User: The target is a tetratricopeptide repeat protein from an unclassified Chryseobacterium.

Target sequence: MKKINIILFLVYFTLGLSQEVNLKDLYSKKEYDKAIKLAQTTLISSPEDFETQLILLKIYNSKCDYRAANALLAKMSSSDERFLIESLKTNYGLGNTKEAKRIYDQLIKDSKNEVLKKELLKFGLVTGLDPIYDDWKIKETQNIVFHFQQTVSEEKMRNIIVSRQKAFEKINNFFNSLLPKKIDFFV

Starting binder sequence: MPKKIILKQKDKNGELTIPVDAENEENRKRFEEGKENVKKAIKEKGLKAKFKAVKKDGEDVEEFIEEE

This is the structural model for those sequences.
């Protein structure tokens, strides 16, 4: 009379497919809180599901939660270009500039995916990792890495360094040490 | 509820712009506590700062802007 076991199996199978589709849909709609919860639930039963881990990594980087992103990176290992790009973003966001530059240079050299390469080139320009910045002067304070064009005078560099470090400290003091340790500033 | 906070400081030497995740509970707490510090500084010391809500790429963003 009843095929309850077959129906329950189909319902569970359908629910599994719906959860994967929902995660990608939540991410594409930028419903990050819901996406994080669903991804974390999925990872309880499937701890090494690469596509779920990758979406979660993308969400953490999009939210500038580089500490959470880095904790997730420690559990992953991949040569997938999508993963390496997220690893680049995380390392840059943490101020691991040498590691970020290494990953960036490798990706620019080796990438064969036109969409990812366009995204990577844009990232390089806004972060200072692009080779066009290689001959810029680098000055560093406790909280800021300054990138100066060769044409910027010593007096102007000195004034900018003092004022921008003071600005960083003022903002950070208002907001109880909310800011990251290091940021990049381009002149 | 905003998803992103942006902290800006401007003067003749440039603009410092720092994004912060507003969905992180600790970040939101520190930002809201900092709002009270800023409001006092505006009232008592004439700090030129403001908070505004904007929409960027379909997301709600709250900006702090201090200008010297």
């Amino acid at each position: 009379m009843k095929k309850i076991n077959i129906i329950l199996f189909l319902v569970y199978f359908t629910l599994g497919l719906s959860q994967e589709v929902n995660l990608k849909d939540l991410y594409s709609k930028k419903e990050y809180d819901k996406a994080i919860k669903l991804a974390q639930t999925t990872l309880i039963s499937s701890p090494e599901d690469f596509e779920t881990q990758l979406i979660l990594l993308k969400i953490y980087n999009s939210k500038c939660d580089y500490r959470a992103a880095n904790a997730l990176l420690a559990k992953m290992s991949s040569s997938d270009e999508r993963f390496l790009i997220e690893s680049l973003k995380t390392n840059y966001g943490l101020g691991n500039t040498k590691e970020a530059k290494r990953i960036y240079d490798q990706l620019i050299k080796d990438s064969k995916n036109e969409v990812l390469k366009k995204e990577l080139l844009k990232f390089g320009l806004v972060t200072g990792l692009d080779p066009i910045y290689d001959d810029w002067k680098i000055k560093e304070t406790q909280n800021i890495v300054f990138h100066f064009q060769q044409t910027v005078s010593e007096e102007k560099m000195r004034n900018i360094i003092v004022s921008r470090q003071k600005a960083f400290e003022k903002i950070n003091n208002f907001f109880n040490s909310l800011l990251p340790k290091k940021i990049d500033f381009f002149v | 509820m905003p998803k992103k906070i942006i902290l800006k400081q401007k003067d003749k030497n440039g603009e410092l712009t720092i994004p912060v995740d507003a969905e992180n509970e600790e970040n939101r707490k520190r930002f809201e506590e900092g709002k009270e510090n800023v409001k006092k500084a505006i009232k008592e010391k004439g700090l030129k700062a403001k908070f505004k809500a904007v929409k960027k790429d379909g997301e709600d963003v709250e900006e702090f802007i201090e200008e010297e």

Advisor: All structures and binding effects discussed here are computed predictions, not laboratory measurements.

User: With the starting binder as the template, does the L7→S mutant show enhanced predicted affinity?

Advisor: No, it is greatly diminished. Binder L7, in the first strand, rests against target I171 and F175, and with serine the binder cannot be placed reliably. A small polar side chain probably leaves this hydrophobic patch poorly covered.

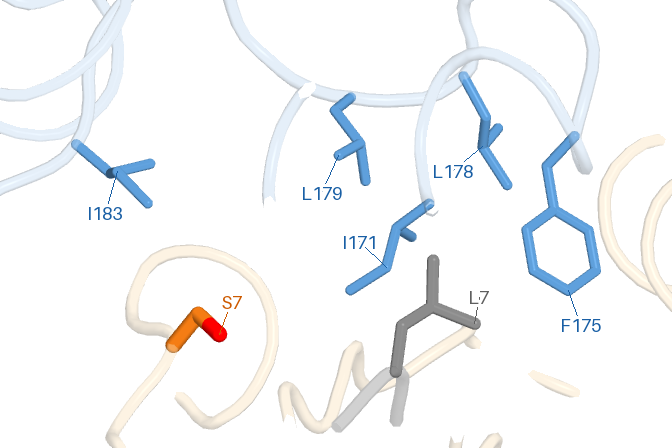
L7→S, overlaid on the template's pose near target I171 and F175, with the old side chain gray, the new one orange and target residues blue. Here and below, any dashes link polar atoms that lie close in one sampled model; only those that persist from model to model count as bonds in the text.

User: Is L16→A + F31→P predicted to enhance binding?

Advisor: No, it sharply reduces predicted binding, and the docking becomes uncertain. In the template, second-strand L16 touches target A167, F168, I183 and F185, while the helix's F31 meets target F175. Alanine removes hydrophobic bulk and proline can disrupt a helix, so either could be responsible.

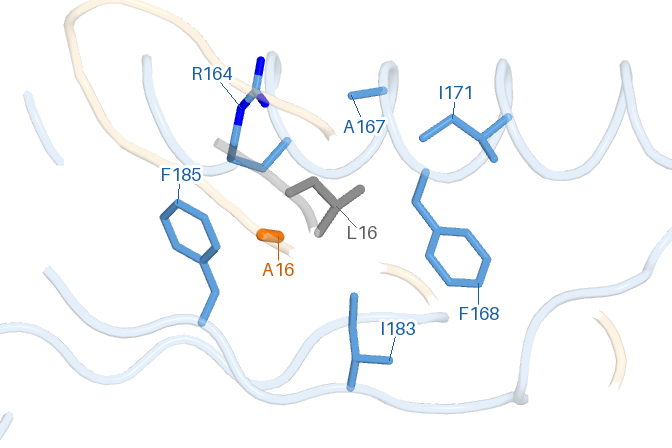
L16→A, overlaid on the template's pose near target A167, F168, I183 and F185.

User: Describe the change in predicted affinity resulting from V54→K.

Advisor: Predicted affinity rises substantially, and this mutant becomes the template. Neither residue at this third-strand position keeps contact with the target. Elsewhere, binder V20 shifts from target L178 to S177, while binder E26 and N27 make new contacts with L178. The effect seems indirect, and these shifts do not clearly explain its size.

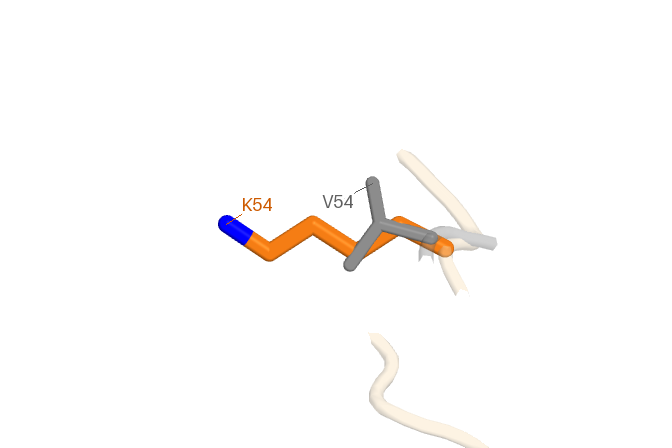
V54→K, with no target residue close enough to be drawn.

User: How does L7→V + E68→Y stack up against the template on predicted binding?

Advisor: Far behind it, with no dependable binding pose. Valine shortens the binder side chain that covers target I171 and F175, and tyrosine removes the terminal glutamate's salt bridge to target K170. The trouble at position 7 would echo the serine mutant, but the two swaps cannot be separated here.

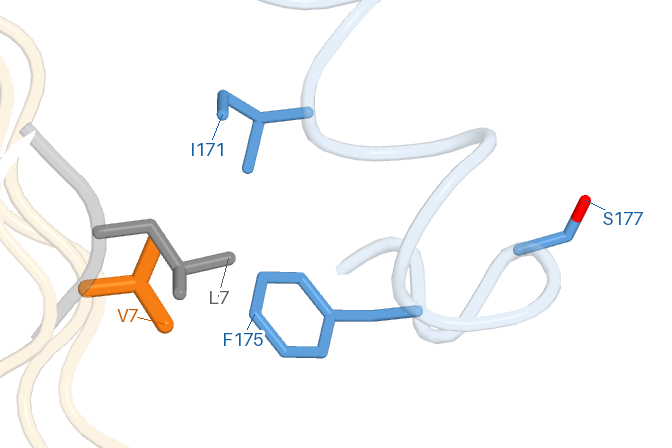
L7→V, with target I171, F175 and S177.

User: Is predicted binding impaired by F31→Y + A53→S?

Advisor: Not at all; it's enhanced, and both swaps join the template. Binder Y31 keeps an aromatic ring against target F175, while position 53, in the third strand, stays off the interface. Farther away, binder Q9 gains a backbone hydrogen bond with target R164, and binder D11 and N13 pick up target S163 and I160, respectively. Better seating of that region may help, though neither swap can claim the credit.

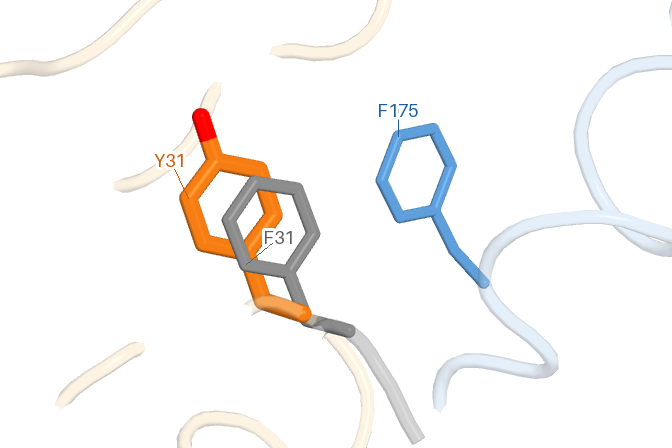
F31→Y, with target F175.

User: Might K10→E + F51→K + E59→F be expected to bind more poorly?

Advisor: Yes, much poorer binding is expected, and no convincing complex emerges. Binder K10 has no lasting target contact, but F51 lies against target F175 and E59 forms a salt bridge with target K30. Putting a charge into a hydrophobic cluster and removing an ion pair are both plausible causes.

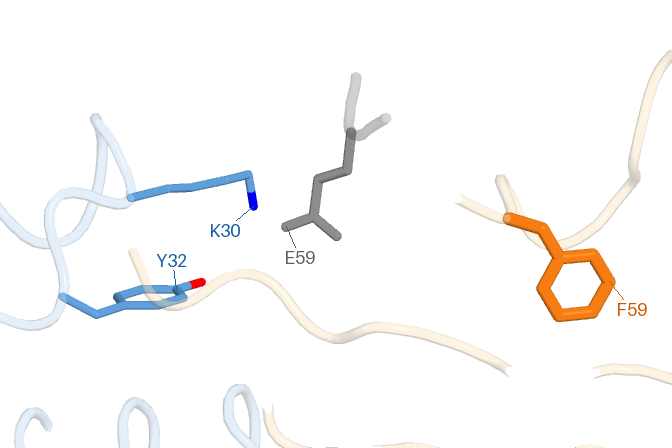
E59→F, overlaid on the template's pose near target K30 and Y32.

User: Does E68→L show enhanced predicted affinity over the template?

Advisor: No, it is strongly diminished. The binder's last residue trades its salt bridge to target K170 for contact with target R164 and A167. Meanwhile, binder Q9 loses a hydrogen bond to target R164, and binder D11 and N13 lose theirs to target S163. In this setting, the leucine may disturb that polar network.

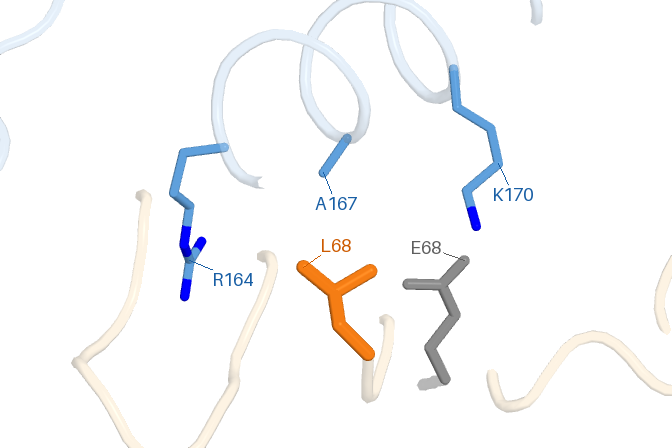
E68→L, with target R164, A167 and K170.

User: Does V20→P enhance binding in the predictions?

Advisor: No, it reduces predicted binding severely. Binder V20 sits in the loop after the second strand and touches target S177, whereas the proline mutant has no trustworthy pose. Proline restricts the backbone and might reshape the loop, but the contacts do not establish a cause.

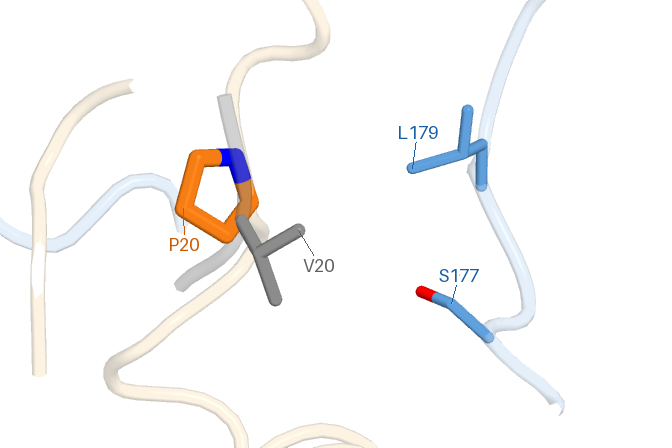
V20→P, with target S177 and L179.

User: What happens to predicted affinity with R30→I + E66→R?

Advisor: Predicted affinity falls steeply. In the binder's helix, R30 hydrogen-bonds to the backbone of target N176; isoleucine cannot, and leans on target F175 and L178. In the fourth strand, R66 still reaches target K170 and bonds to its backbone, but a salt bridge gives way to like charges. Hydrogen bonds to target S163 and R164 also disappear, so the added hydrophobic contact apparently fails to offset the polar losses.

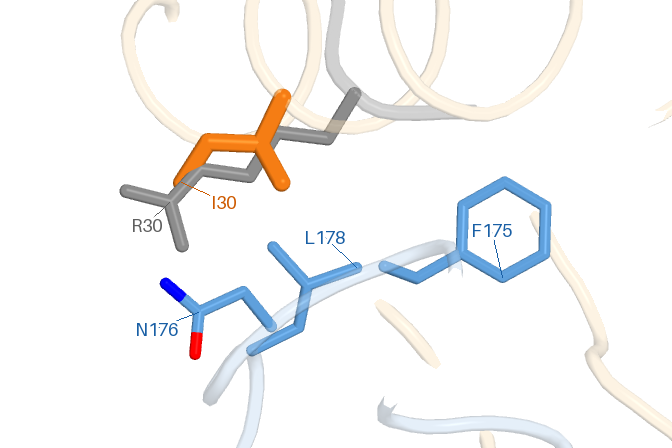
R30→I, with target F175, N176 and L178.

User: How does I42→Q compare with the template on predicted binding?

Advisor: Roughly level, so the template stays. Neither isoleucine nor glutamine at this helix position engages the target consistently, which probably explains why a polar residue is tolerated.

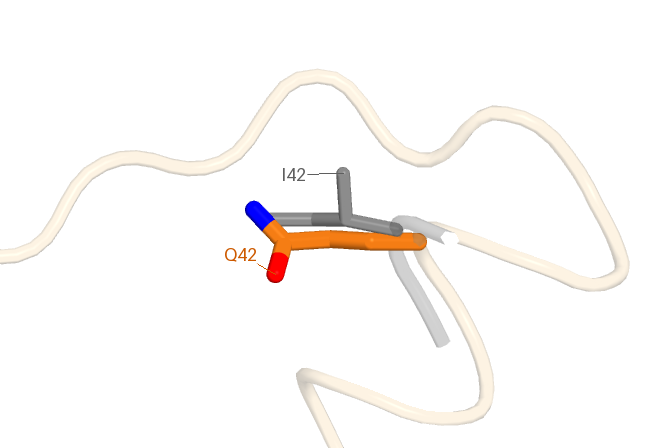
I42→Q, with no target residue near enough to appear.

User: Do the predictions show binding impaired by L7→F + I18→L + E66→V?

Advisor: Yes, predicted binding is heavily impaired. Binder F7 still covers target I171 and F175. In the second strand, L18 keeps target F168, I171 and I183 but loses L179, and binder V66 touches target K170 without a salt bridge. Shape and charge pairing may matter more than hydrophobicity alone, though no single swap is isolated.

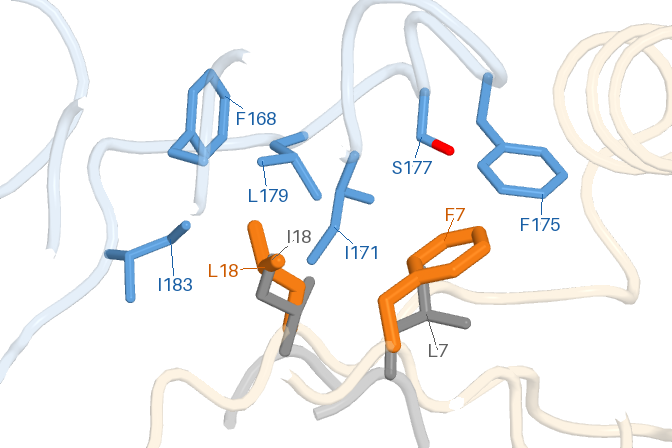
I18→L and L7→F, with target F168, I171, F175, L179 and I183.

User: Might K50→E be expected to bind more poorly?

Advisor: No; binding should be similar, and the template is unchanged. This third-strand position has no persistent target contact with either charge. The salt bridge from binder E59 to target K30 drops out, suggesting that this pair is dispensable.

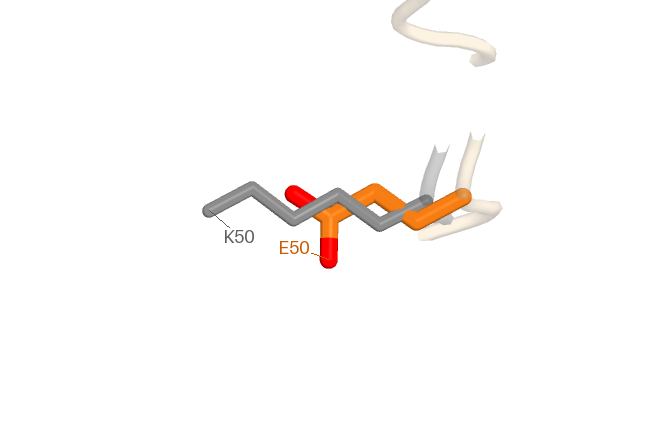
K50→E, with no target residue within drawing range.

User: Does L16→H + E23→R improve on the template's predicted affinity?

Advisor: No, it is far lower, and the binder's placement is unresolved. Histidine brings a polar ring to where binder L16 meets target A167 and F168. Arginine replaces a loop glutamate paired with target K63, setting positive against positive. Either mismatch could account for the drop.

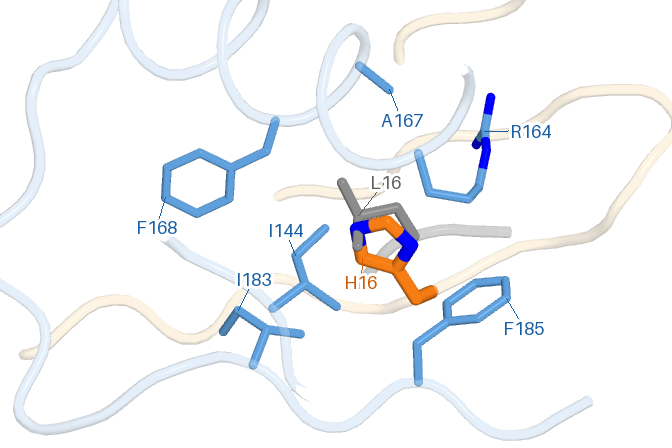
L16→H, overlaid on the template's pose near target R164, A167, F168, I183 and F185.

User: Is L7→F + Q9→F + E66→V predicted to enhance binding?

Advisor: No, it greatly reduces predicted binding. The rings do reach further: binder F7 adds target L178, and F9 adds target F168. However, F9 keeps only the backbone hydrogen bond to target R164, losing the one from glutamine's side chain, and V66 gives up target K170 and merely grazes I171. Binder D11 and G14 also lose hydrogen bonds. Again, extra hydrophobic contact seems a poor exchange for polar pairing.

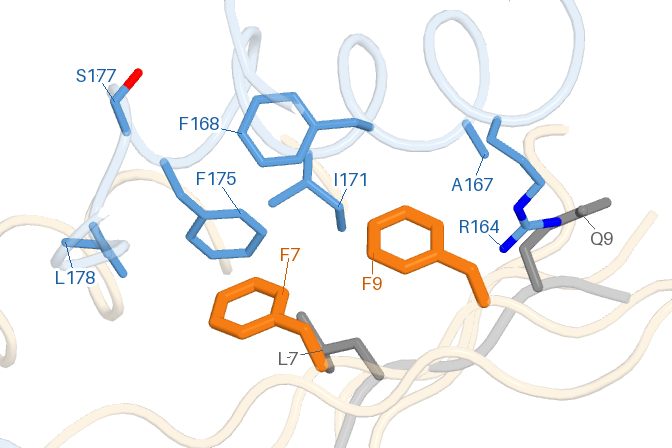
Q9→F and L7→F, with target R164, A167, F168, I171, F175 and L178.

User: Describe the change in predicted affinity from Y31→L.

Advisor: Predicted affinity falls sharply. Leucine still touches target F175, but the contacts that arrived with F31→Y + A53→S vanish: binder Q9's backbone bond to target R164, D11's bond to target S163 and N13's contact with target I160. Since both phenylalanine and tyrosine support a modelled complex, an aromatic ring here may help seat the whole binder.

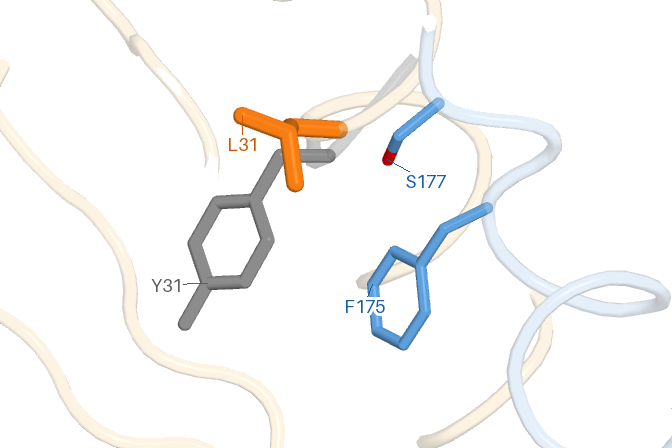
Y31→L, with target F175 and S177.

User: How does K8→S + L16→M + N37→R stack up in predicted binding?

Advisor: Far behind the template, although the local contacts change little. Binder position 8 still only brushes target I171, M16 keeps target A167 and F168, and the helix's R37 adds a backbone hydrogen bond to target F174. Elsewhere, contacts grow around target S177 and L178, while some with I160, S163 and I171 are lost. That suggests a shifted fit, with no clear culprit.

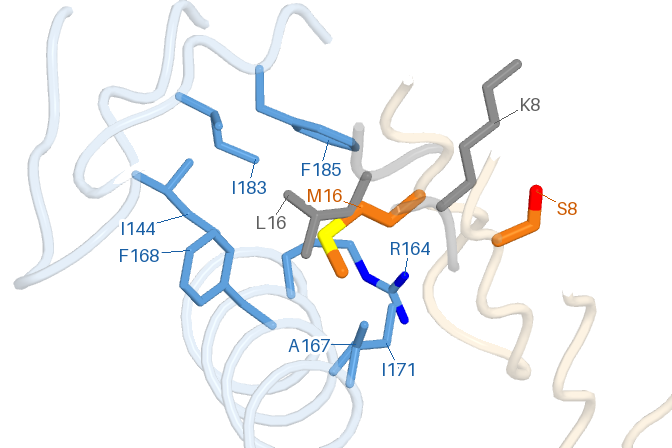
L16→M and K8→S, with target R164, A167, F168, I171, I183 and F185.

User: Is predicted binding impaired by V20→P + I42→Q + E68→L?

Advisor: Not at all; it's enhanced, and this mutant becomes the template. Binder P20 touches target C64 where valine touched S177, Q42 stays clear of the target, and L68 loses the salt bridge to target K170 without settling against R164 and A167. On the same template, V20→P and E68→L each lowered predicted binding greatly, and I42→Q was neutral. The gain therefore belongs to the combination, perhaps through a repositioned loop and tail, though the contacts do not fully explain it.

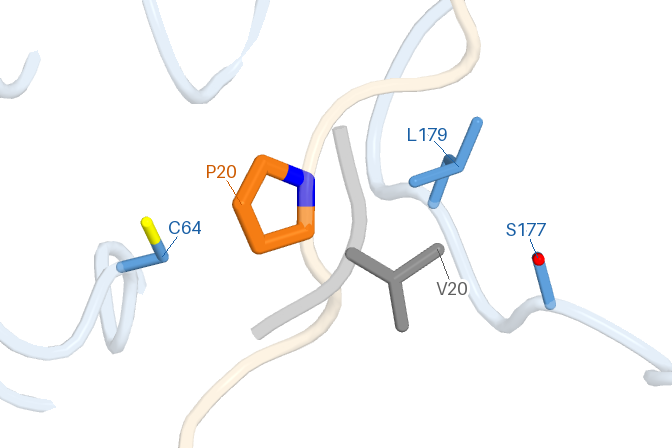
V20→P, with target C64, S177 and L179.

User: Might K8→E + E23→K be expected to bind more poorly?

Advisor: Yes, far poorer binding is expected, with no reliable docked arrangement. Binder K8 only skims target I171, but E23 lies against target K63 and hydrogen-bonds with it through the backbone. Lysine there may be repelled, as arginine may have been, although both came with another swap.

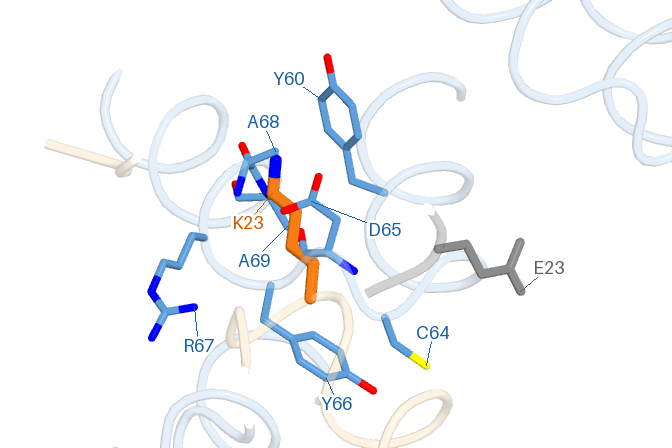
E23→K, overlaid on the template's pose near target C64, D65 and R67.

User: Which design is best overall?

Advisor: The current template, carrying V20→P + F31→Y + I42→Q + A53→S + V54→K + E68→L. It is predicted to bind far better than the starting binder, and its interface is modelled with confidence.

Final binder sequence: MPKKIILKQKDKNGELTIPPDAENEENRKRYEEGKENVKKAQKEKGLKAKFKSKKKDGEDVEEFIEEL

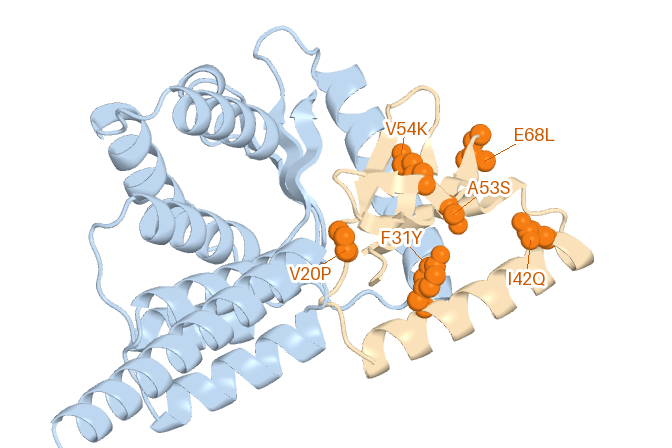
The whole final complex, with the target pale blue, the binder pale orange and side chains that differ from the start as orange spheres.

User: What does this target want from a binder?

Advisor: The predictions favor a closely fitted hydrophobic center over target A167, F168, I171, F174, F175 and I183. That means leucine at binder positions 7 and 16, isoleucine at 18, and an aromatic ring at 31, joined by binder F51 and F64 around target F175. Binder V38, A41 and L47 cover target F174. The evidence is most direct at positions 7 and 31, since 16, 18 and 51 change only in combinations and the others are untested.

Around that center, the predictions favor polar partners: binder Q9, D11 and N13 for target S163 and R164, binder R30 for the target backbone at N176, and binder glutamates at 23 and 66 beside target K63 and K170. Binder positions 42 and 50 tolerate change, and lysine at 54 improves predicted binding without a direct contact.

The predictions argue against small or polar residues in the center, positive charges facing target lysines, and trading hydrogen bonds for hydrophobic bulk. They favor proline at binder position 20 and leucine at 68 only in combination, alongside Q42, and disfavor either one alone.